The starting design is a 63-residue minibinder modelled against UPF0102 protein A2Y93_03255 from an unclassified Chloroflexota bacterium.

Target sequence: MSTRMQTGAWGESIALHHLEAQGMHLRRRNWRSAEGEIDLILEEEGCLVFVEVKTRVGHAFGSPEEAITSSKKDRLERVALAYLQAEALEDSDWRVDVVAVELTASGRIRRLDHYRDALDGNPWLRWR

Starting design: SERLEELKRIAHELLRILLEEGVISEIVKESFGEFVDGAQSDEDLEDKIEYFEEMLEEARARR

This is the structural model for those sequences.
């Protein structure tokens, strides 16, 4: 496993801990389909939460909260729908979240931000 | 190195405590443990130990 892949996997583990600490329950990690891959799939109070984890390392300028492109948003939606179909959960409430993790070169956590409902799919579910 | 192995033992003990106190899940403990075992420098492990200690301190403070 390359150093870049090891850093990303460490970032995903940190994100998983954060999400579980928020009361979410892990259903699947690194789920793959013909539409692509999603890093984490969790459940929060009956809602399925598909999580993209973005990890950055070092002192590079730039923000981990950099917006997801429209093409990436489309792909994440298609992957989520593929999961729902594969699990016969088409009628379930669901959303996509992003967790951004900024690390030092040695893996120390400098920043973690959690962006709920990052696809702006259904804002009504945030408080219902 | 002798220091590296000592730090790995400390990190794994912290992970055991975090699991026992309900701060992390078994899946997270296993995952964090893999990165502890794969660590190649004292600095890497010292940073992970600090993170685990902060998690434990924060969890206990919320009681």
């Amino acid at each position: 496993m390359s150093t870049r892949m090891q850093t990303g996997a460490w970032g995903e583990s940190i994100a998983l801990h954060h999400l579980e600490a928020q009361g979410m329950h892990l259903r699947r990690r690194n789920w793959r389909s013909a539409e692509g891959e999603i890093d984490l799939i969790l459940e929060e109070e009956g809602c399925l939460v598909f999580v993209e984890v973005k990890t950055r390392v070092g002192h590079a300028f730039g923000s981990p909260e950099e917006a997801i492109t429209s093409s990436k948003k489309d792909r994440l939606e298609r992957v989520a729908l593929a999961y729902l179909q594969a699990e016969a959960l088409e009628d379930s409430d669901w959303r996509v979240d992003v967790v951004a993790v900024e690390l030092t070169a040695s893996g120390r956590i400098r920043r973690l931000d959690h962006y709920r409902d990052a696809l702006d799919g259904n804002p009504w579910l945030r408080w219902r | 190195s002798e220091r590296l192995e000592e730090l790995k033992r400390i990190a794994h003990e912290l992970l055991r405590i975090l699991l026992e106190e309900g701060v992390i899940s078994e899946i997270v403990k296993e995952s964090f443990g893999e990165f502890v075992d794969g660590a190649q420098s004292d600095e890497d492990l010292e940073d992970k130990i600090e993170y685990f200690e902060e998690m434990l301190e924060e969890a206990r403070a919320r009681r």

The binder lays its second and third helices against a target helix and neighbouring loop. In the middle, binder Phe32, Phe35, Lys48 and Tyr51 gather around target Trp10. Further along, binder Val28 and Met55 meet target His17, and binder Ser25 hydrogen-bonds to target Glu20. On the other flank, binder Glu43, Asp47 and Glu50 face the target loop carrying Ser106 and Arg108.

All structures and outcomes here come from computational prediction, and none has been tested experimentally. Mutations are always in the binder, and each variant is compared with the parent sequence, the best design up to that point.

## Variant 1: F35M, E50T, Y51H

With F35M, E50T and Y51H, the design is a much poorer predicted binder and has no reliable pose. In the parent, Phe35 packs against target Ala9 and Trp10, Tyr51 covers target Trp10, Ile14 and Ile109, and Glu50 pairs with target Arg108. Flexible methionine and smaller, polar histidine may cover that hydrophobic patch badly, while threonine cannot form the salt bridge. Their separate effects are unknown.

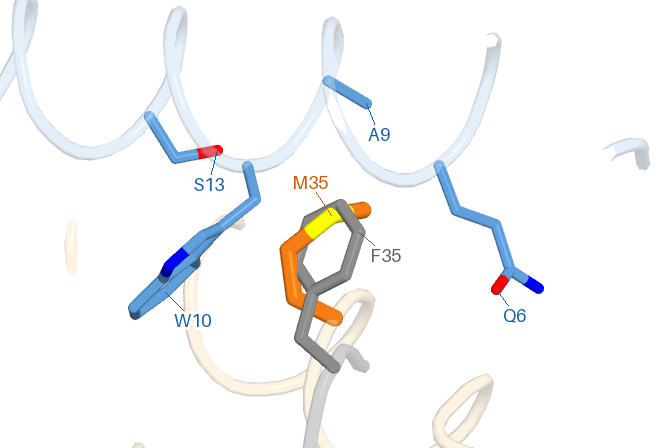
F35M beside target Gln6, Ala9, Trp10 and Ser13, with the old side chain gray, the new one orange and target residues blue. The close-ups each come from a single predicted structure, whose polar contacts are dashed; the text goes by what most predictions agree on, which may be fewer bonds.

## Variant 2: E43A

E43A alone gives a poorer predicted binder. Glu43, on the third helix, rests against target Ser106, whereas alanine makes no lasting contact. A longer side chain seems useful for reaching this loop.

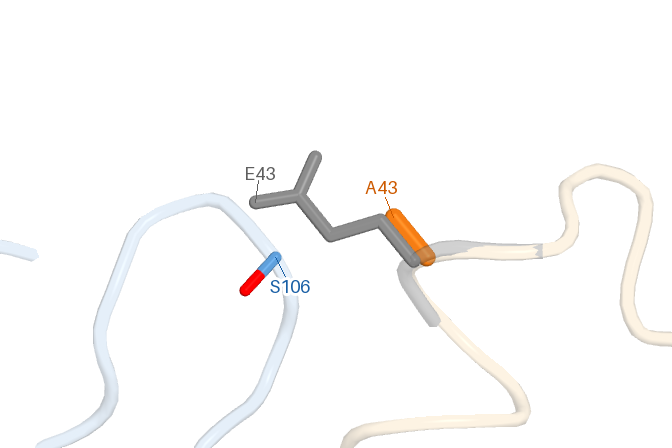
E43A near target Ser106.

## Variant 3: D47H

The D47H variant is a better predicted binder. Asp47 hydrogen-bonds to target Ser106 and packs against target Arg108. Histidine bonds to the serine's backbone and packs against both residues, and binder Phe52 now reaches target Trp10. The ring probably adds surface against the loop while keeping a polar anchor. This becomes the parent sequence.

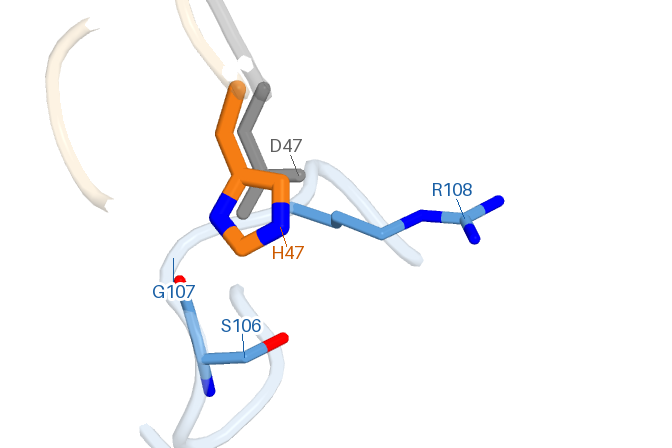
D47H beside target Ser106, Gly107 and Arg108.

## Variant 4: K48Y

K48Y makes for a far poorer predicted binder. Tyrosine packs on target Trp10 just as lysine does, and binder Phe35 even picks up target Gln6, so the contacts do not explain the drop. Possibly a rigid ring fits this aromatic cluster less well than lysine's flexible chain.

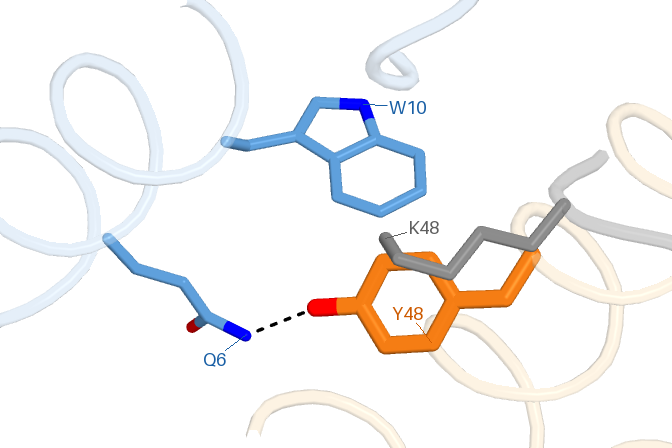
K48Y with target Gln6 and Trp10.

## Variant 5: I27E, H47E, E57R

Combining I27E, H47E and E57R produces a much poorer predicted binder. Glu47 gains a salt bridge to target Arg108 but loses the hydrogen bond to target Ser106. Glu27 still touches target Leu26, though a carboxylate suits leucine less well than isoleucine does. Position 57 has no steady contact either way. The lost bond or the misplaced charge could be responsible.

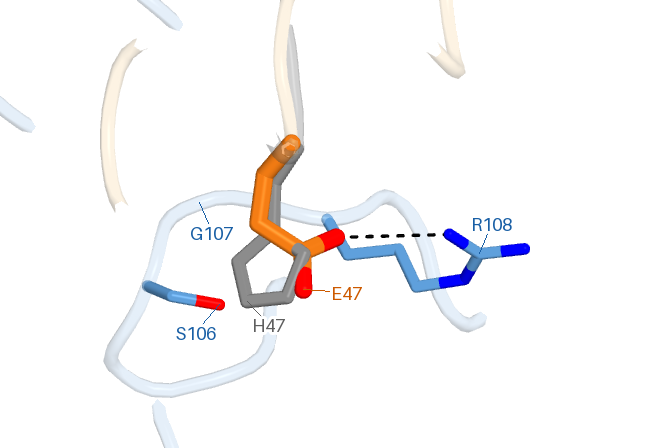
H47E beside target Ser106, Gly107 and Arg108.

## Variant 6: V28L, Y51E, M55Q

The variant carrying V28L, Y51E and M55Q is a far poorer predicted binder, with no dependable placement. Y51E puts a charge where a ring lay on target Trp10, Ile14 and Ile109, which is the likeliest problem. However, the other mutations enlarge the residue against target Leu16 and His17 and make Met55, also on that histidine, more polar.

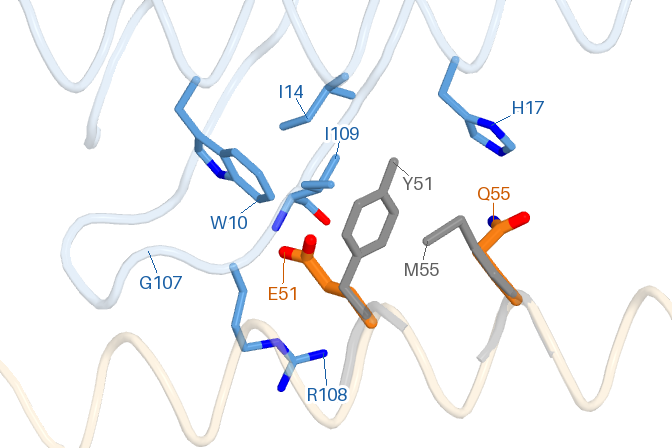
Y51E and M55Q laid onto the parent's pose, with target Trp10, Ile14, His17, Arg108 and Ile109.

## Variant 7: V28H

On its own, V28H yields a much poorer predicted binder. Val28, on the second helix, sits against target Leu16 and His17, and with histidine there the model finds no convincing pose. I infer that this spot suits a compact nonpolar side chain.

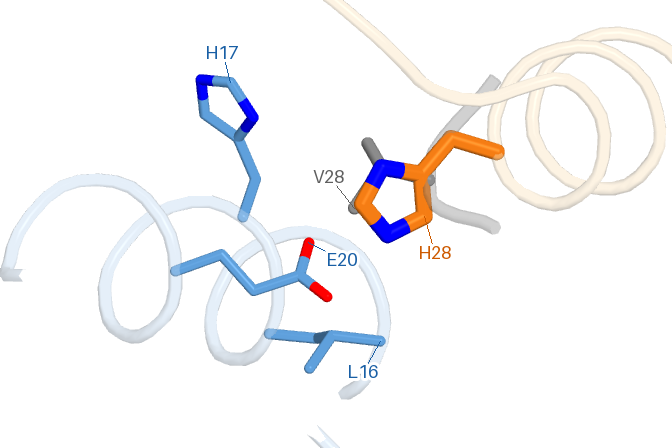
V28H among target Leu16, His17 and Glu20.

## Variant 8: S25H

A far poorer predicted binder also results from S25H. Ser25, in the loop before the second helix, hydrogen-bonds to target Glu20, and the variant cannot be placed with confidence. Histidine can donate a hydrogen bond too, but probably not from the position of serine's short hydroxyl.

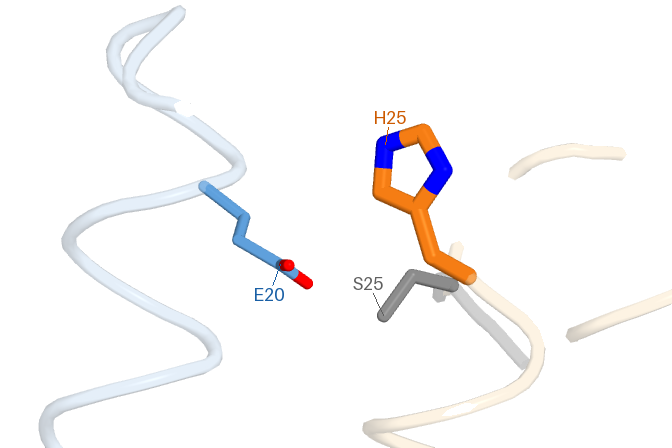
S25H laid onto the parent's pose, near target Glu20.

## Variant 9: S31D, G38V, D44E

Together, S31D, G38V and D44E give a better predicted binder. Asp31 keeps the serine's hydrogen bond to target Ser13, packs against it and adds a salt bridge to target Arg29. Val38 and Glu44 just graze target Gln6 and Ser106, respectively, where their predecessors had no steady contact. The new charge pair is an attractive explanation, but it is not tested alone. All three mutations join the parent sequence.

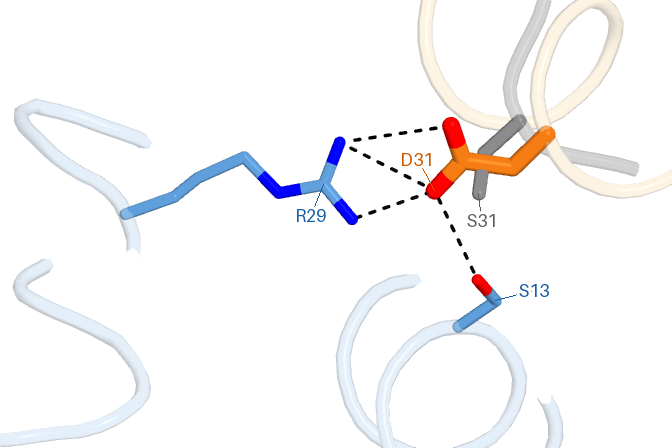
S31D with target Ser13 and Arg29.

## Variant 10: E26R, F35A, H47D

Adding E26R, F35A and H47D makes a better predicted binder. Ala35 keeps target Trp10 but gives up target Gln6 and Ala9. The restored Asp47 hydrogen-bonds to target Ser106 and now forms a salt bridge with target Arg108. Position 26 stays clear of the target.

Other contacts shift as well. Binder Phe32 gains target His17, while binder Val38 and Glu44 settle onto target Gln6 and Ser106. Binder Phe32 and Tyr51 leave target Ile14, and Asp31 loses its hydrogen bond. Removing the bulky ring may let the helices reseat. Since histidine outperformed aspartate earlier, the reversal cannot simply be credited with the gain. This variant is the new parent sequence.

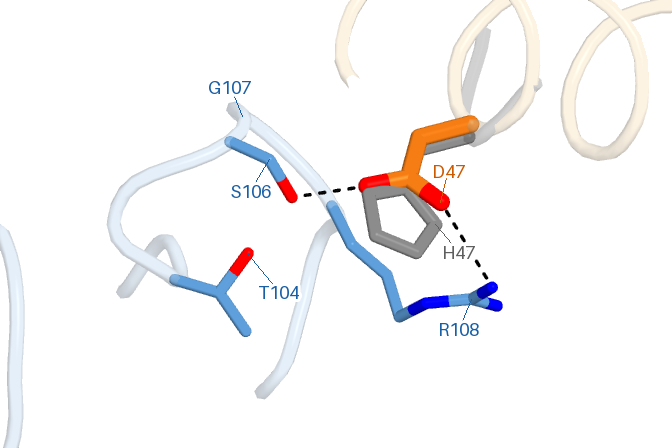
H47D beside target Thr104, Ser106, Gly107 and Arg108.

## Variant 11: A35Y, E43T, D47Q

A35Y, E43T and D47Q leave the design a much poorer predicted binder. Thr43 loses target Ser106, as alanine did. Neutral Gln47 still packs on target Arg108 but makes neither the salt bridge nor the hydrogen bond. Tyr35 touches target Trp10, and several of the previous shifts reverse, with binder Phe32 returning from target His17 to Ile14. Both a weaker hold on the loop and renewed bulk may contribute.

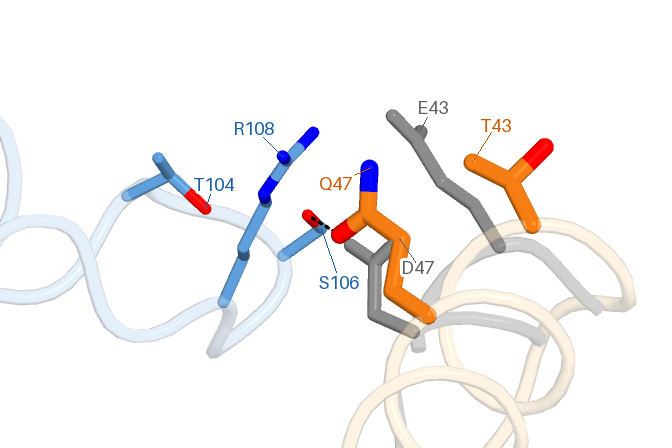
D47Q and E43T with target Thr104, Ser106 and Arg108.

## Variant 12: G33A, V38G, M55L

With G33A, V38G and M55L, the variant is a comparable predicted binder. Leucine takes over methionine's packing on target His17, although binder Phe32 loses that contact. Gly38 only brushes target Gln6, and position 33 has no steady contact before or after. The parent sequence is kept.

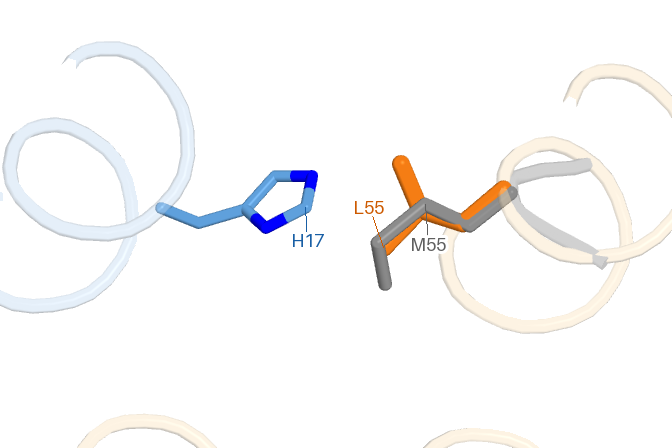
M55L beside target His17.

## Variant 13: V38G, M55L, E58K

V38G and M55L, now with E58K, give neither a better nor a poorer predicted binder. Leu55 again packs on target His17, the contact with target Gln6 fades, and position 58 stays off the interface. These two variants suggest that Val38 contributes little and that position 55 accepts another sizeable hydrophobe. The parent is unchanged.

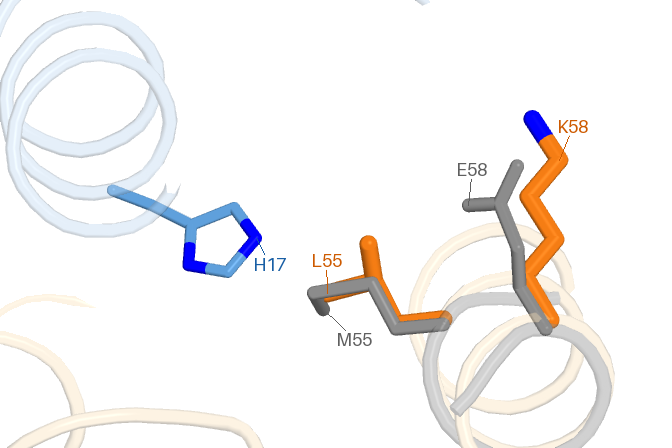
M55L and E58K, with target His17.

## Variant 14: F32L, A35V, M55T

The combination F32L, A35V and M55T is a far poorer predicted binder. Leu32 keeps target Trp10 and Ser13 but loses His17, which the short Thr55 hardly reaches. Binder Asp31 also stops packing on target Ser13. Val35 adds target Ala9 and binder Ile24 meets target His17, evidently without compensating. Thinner packing along the target helix is a plausible cause.

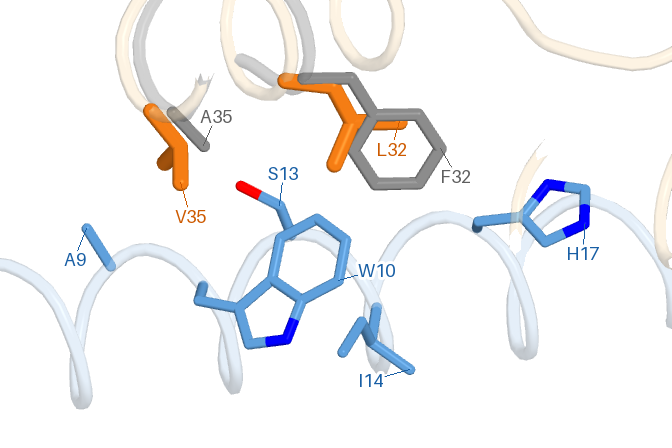
F32L and A35V with target Ala9, Trp10, Ser13, Ile14 and His17.

## Variant 15: I24L, F32Y, E50K

I24L, F32Y and E50K amount to a similarly good predicted binder. Tyr32 keeps a ring on target Trp10 and Ser13, exchanging His17 for Ile14, while Leu24 packs on target His17, which isoleucine only skimmed. Lys50 loses the salt bridge to target Arg108, so that pair is either dispensable or offset by the other mutations. The parent sequence stays.

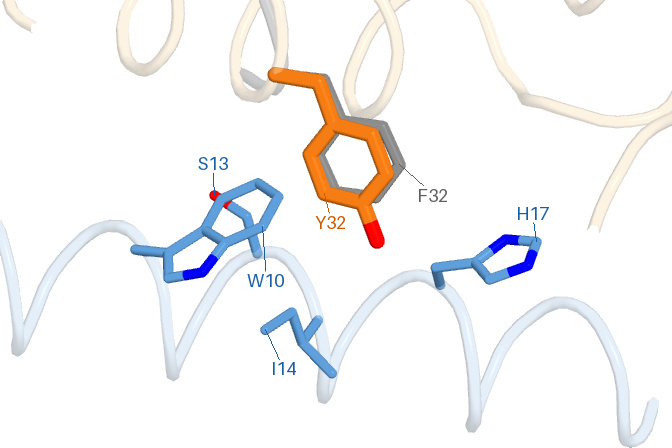
F32Y among target Trp10, Ser13, Ile14 and His17.

## Variant 16: F32I

F32I by itself is a much poorer predicted binder. Phenylalanine spans target Trp10, Ser13 and His17, but with isoleucine no reliable pose emerges. Hydrophobicity alone appears insufficient here, and a broad, flat ring probably matters.

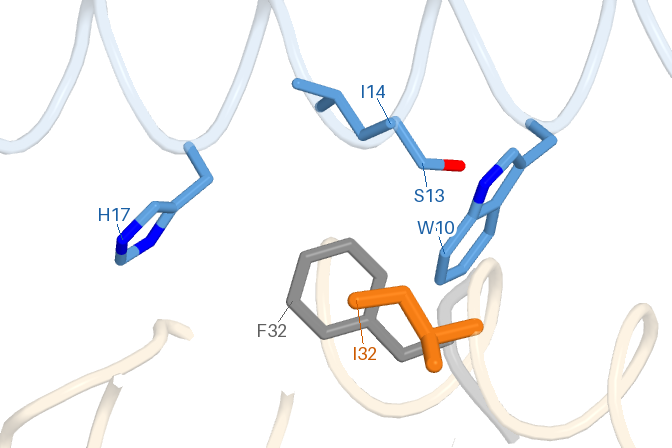
F32I among target Trp10, Ser13, Ile14 and His17.

## Variant 17: I27T, F32K, E50M

Introducing I27T, F32K and E50M gives a far poorer predicted binder, again without a trustworthy pose. Lysine replaces the central ring with a charged chain, threonine offers less nonpolar surface to target Leu26, and methionine cannot pair with target Arg108. Losing the ring could suffice, given F32I, though this variant does not isolate it.

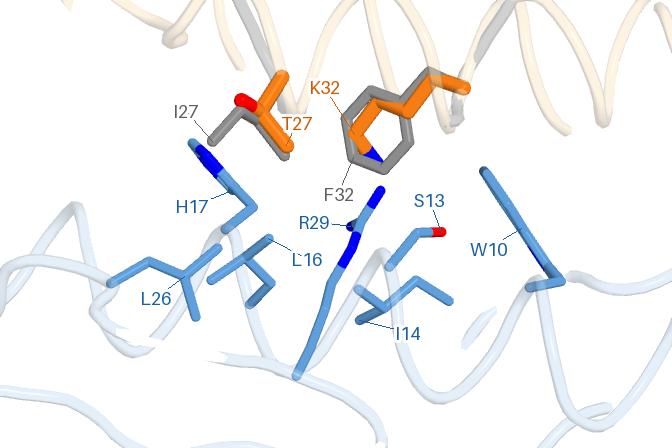
F32K and I27T laid onto the parent's pose, with target Trp10, Ser13, His17 and Leu26.

## The resulting design

Variant 10 is the best overall, a much better predicted binder than the start, with a confidently modelled interface. It carries E26R, S31D, F35A, G38V and D44E, with position 47 back at aspartate.

Final design: SERLEELKRIAHELLRILLEEGVISRIVKEDFGEAVDVAQSDEELEDKIEYFEEMLEEARARR

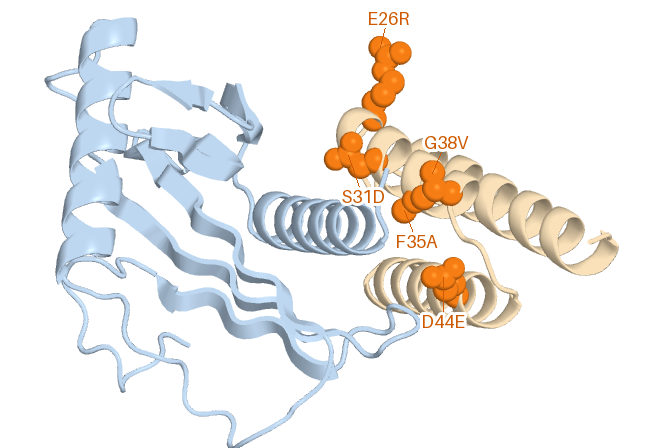
The final complex, with the target pale blue, the binder pale orange and side chains that differ from the start as orange spheres.

Against the target helix, the predictions favor an aromatic ring at binder position 32, compact valine at 28 and methionine or leucine at 55. Around target Trp10 they favor lysine over tyrosine at 48 and, from combined mutations only, keeping Tyr51 and using alanine at 35. Binder Ile27 provides a nonpolar partner for target Leu26.

At the edges, they favor polar groups with the appropriate reach: binder Ser25 for target Glu20, Asp31 for target Arg29 and Glu43 for target Ser106. Binder position 47 does best with aspartate or histidine, both of which hydrogen-bond to that serine, while positions 38 and 50 look more forgiving. The changes to avoid are removing the ring at 32, putting bulky rings at 25, 28 or 48, shortening 43 and, less certainly, placing charges against the target's hydrophobic patches.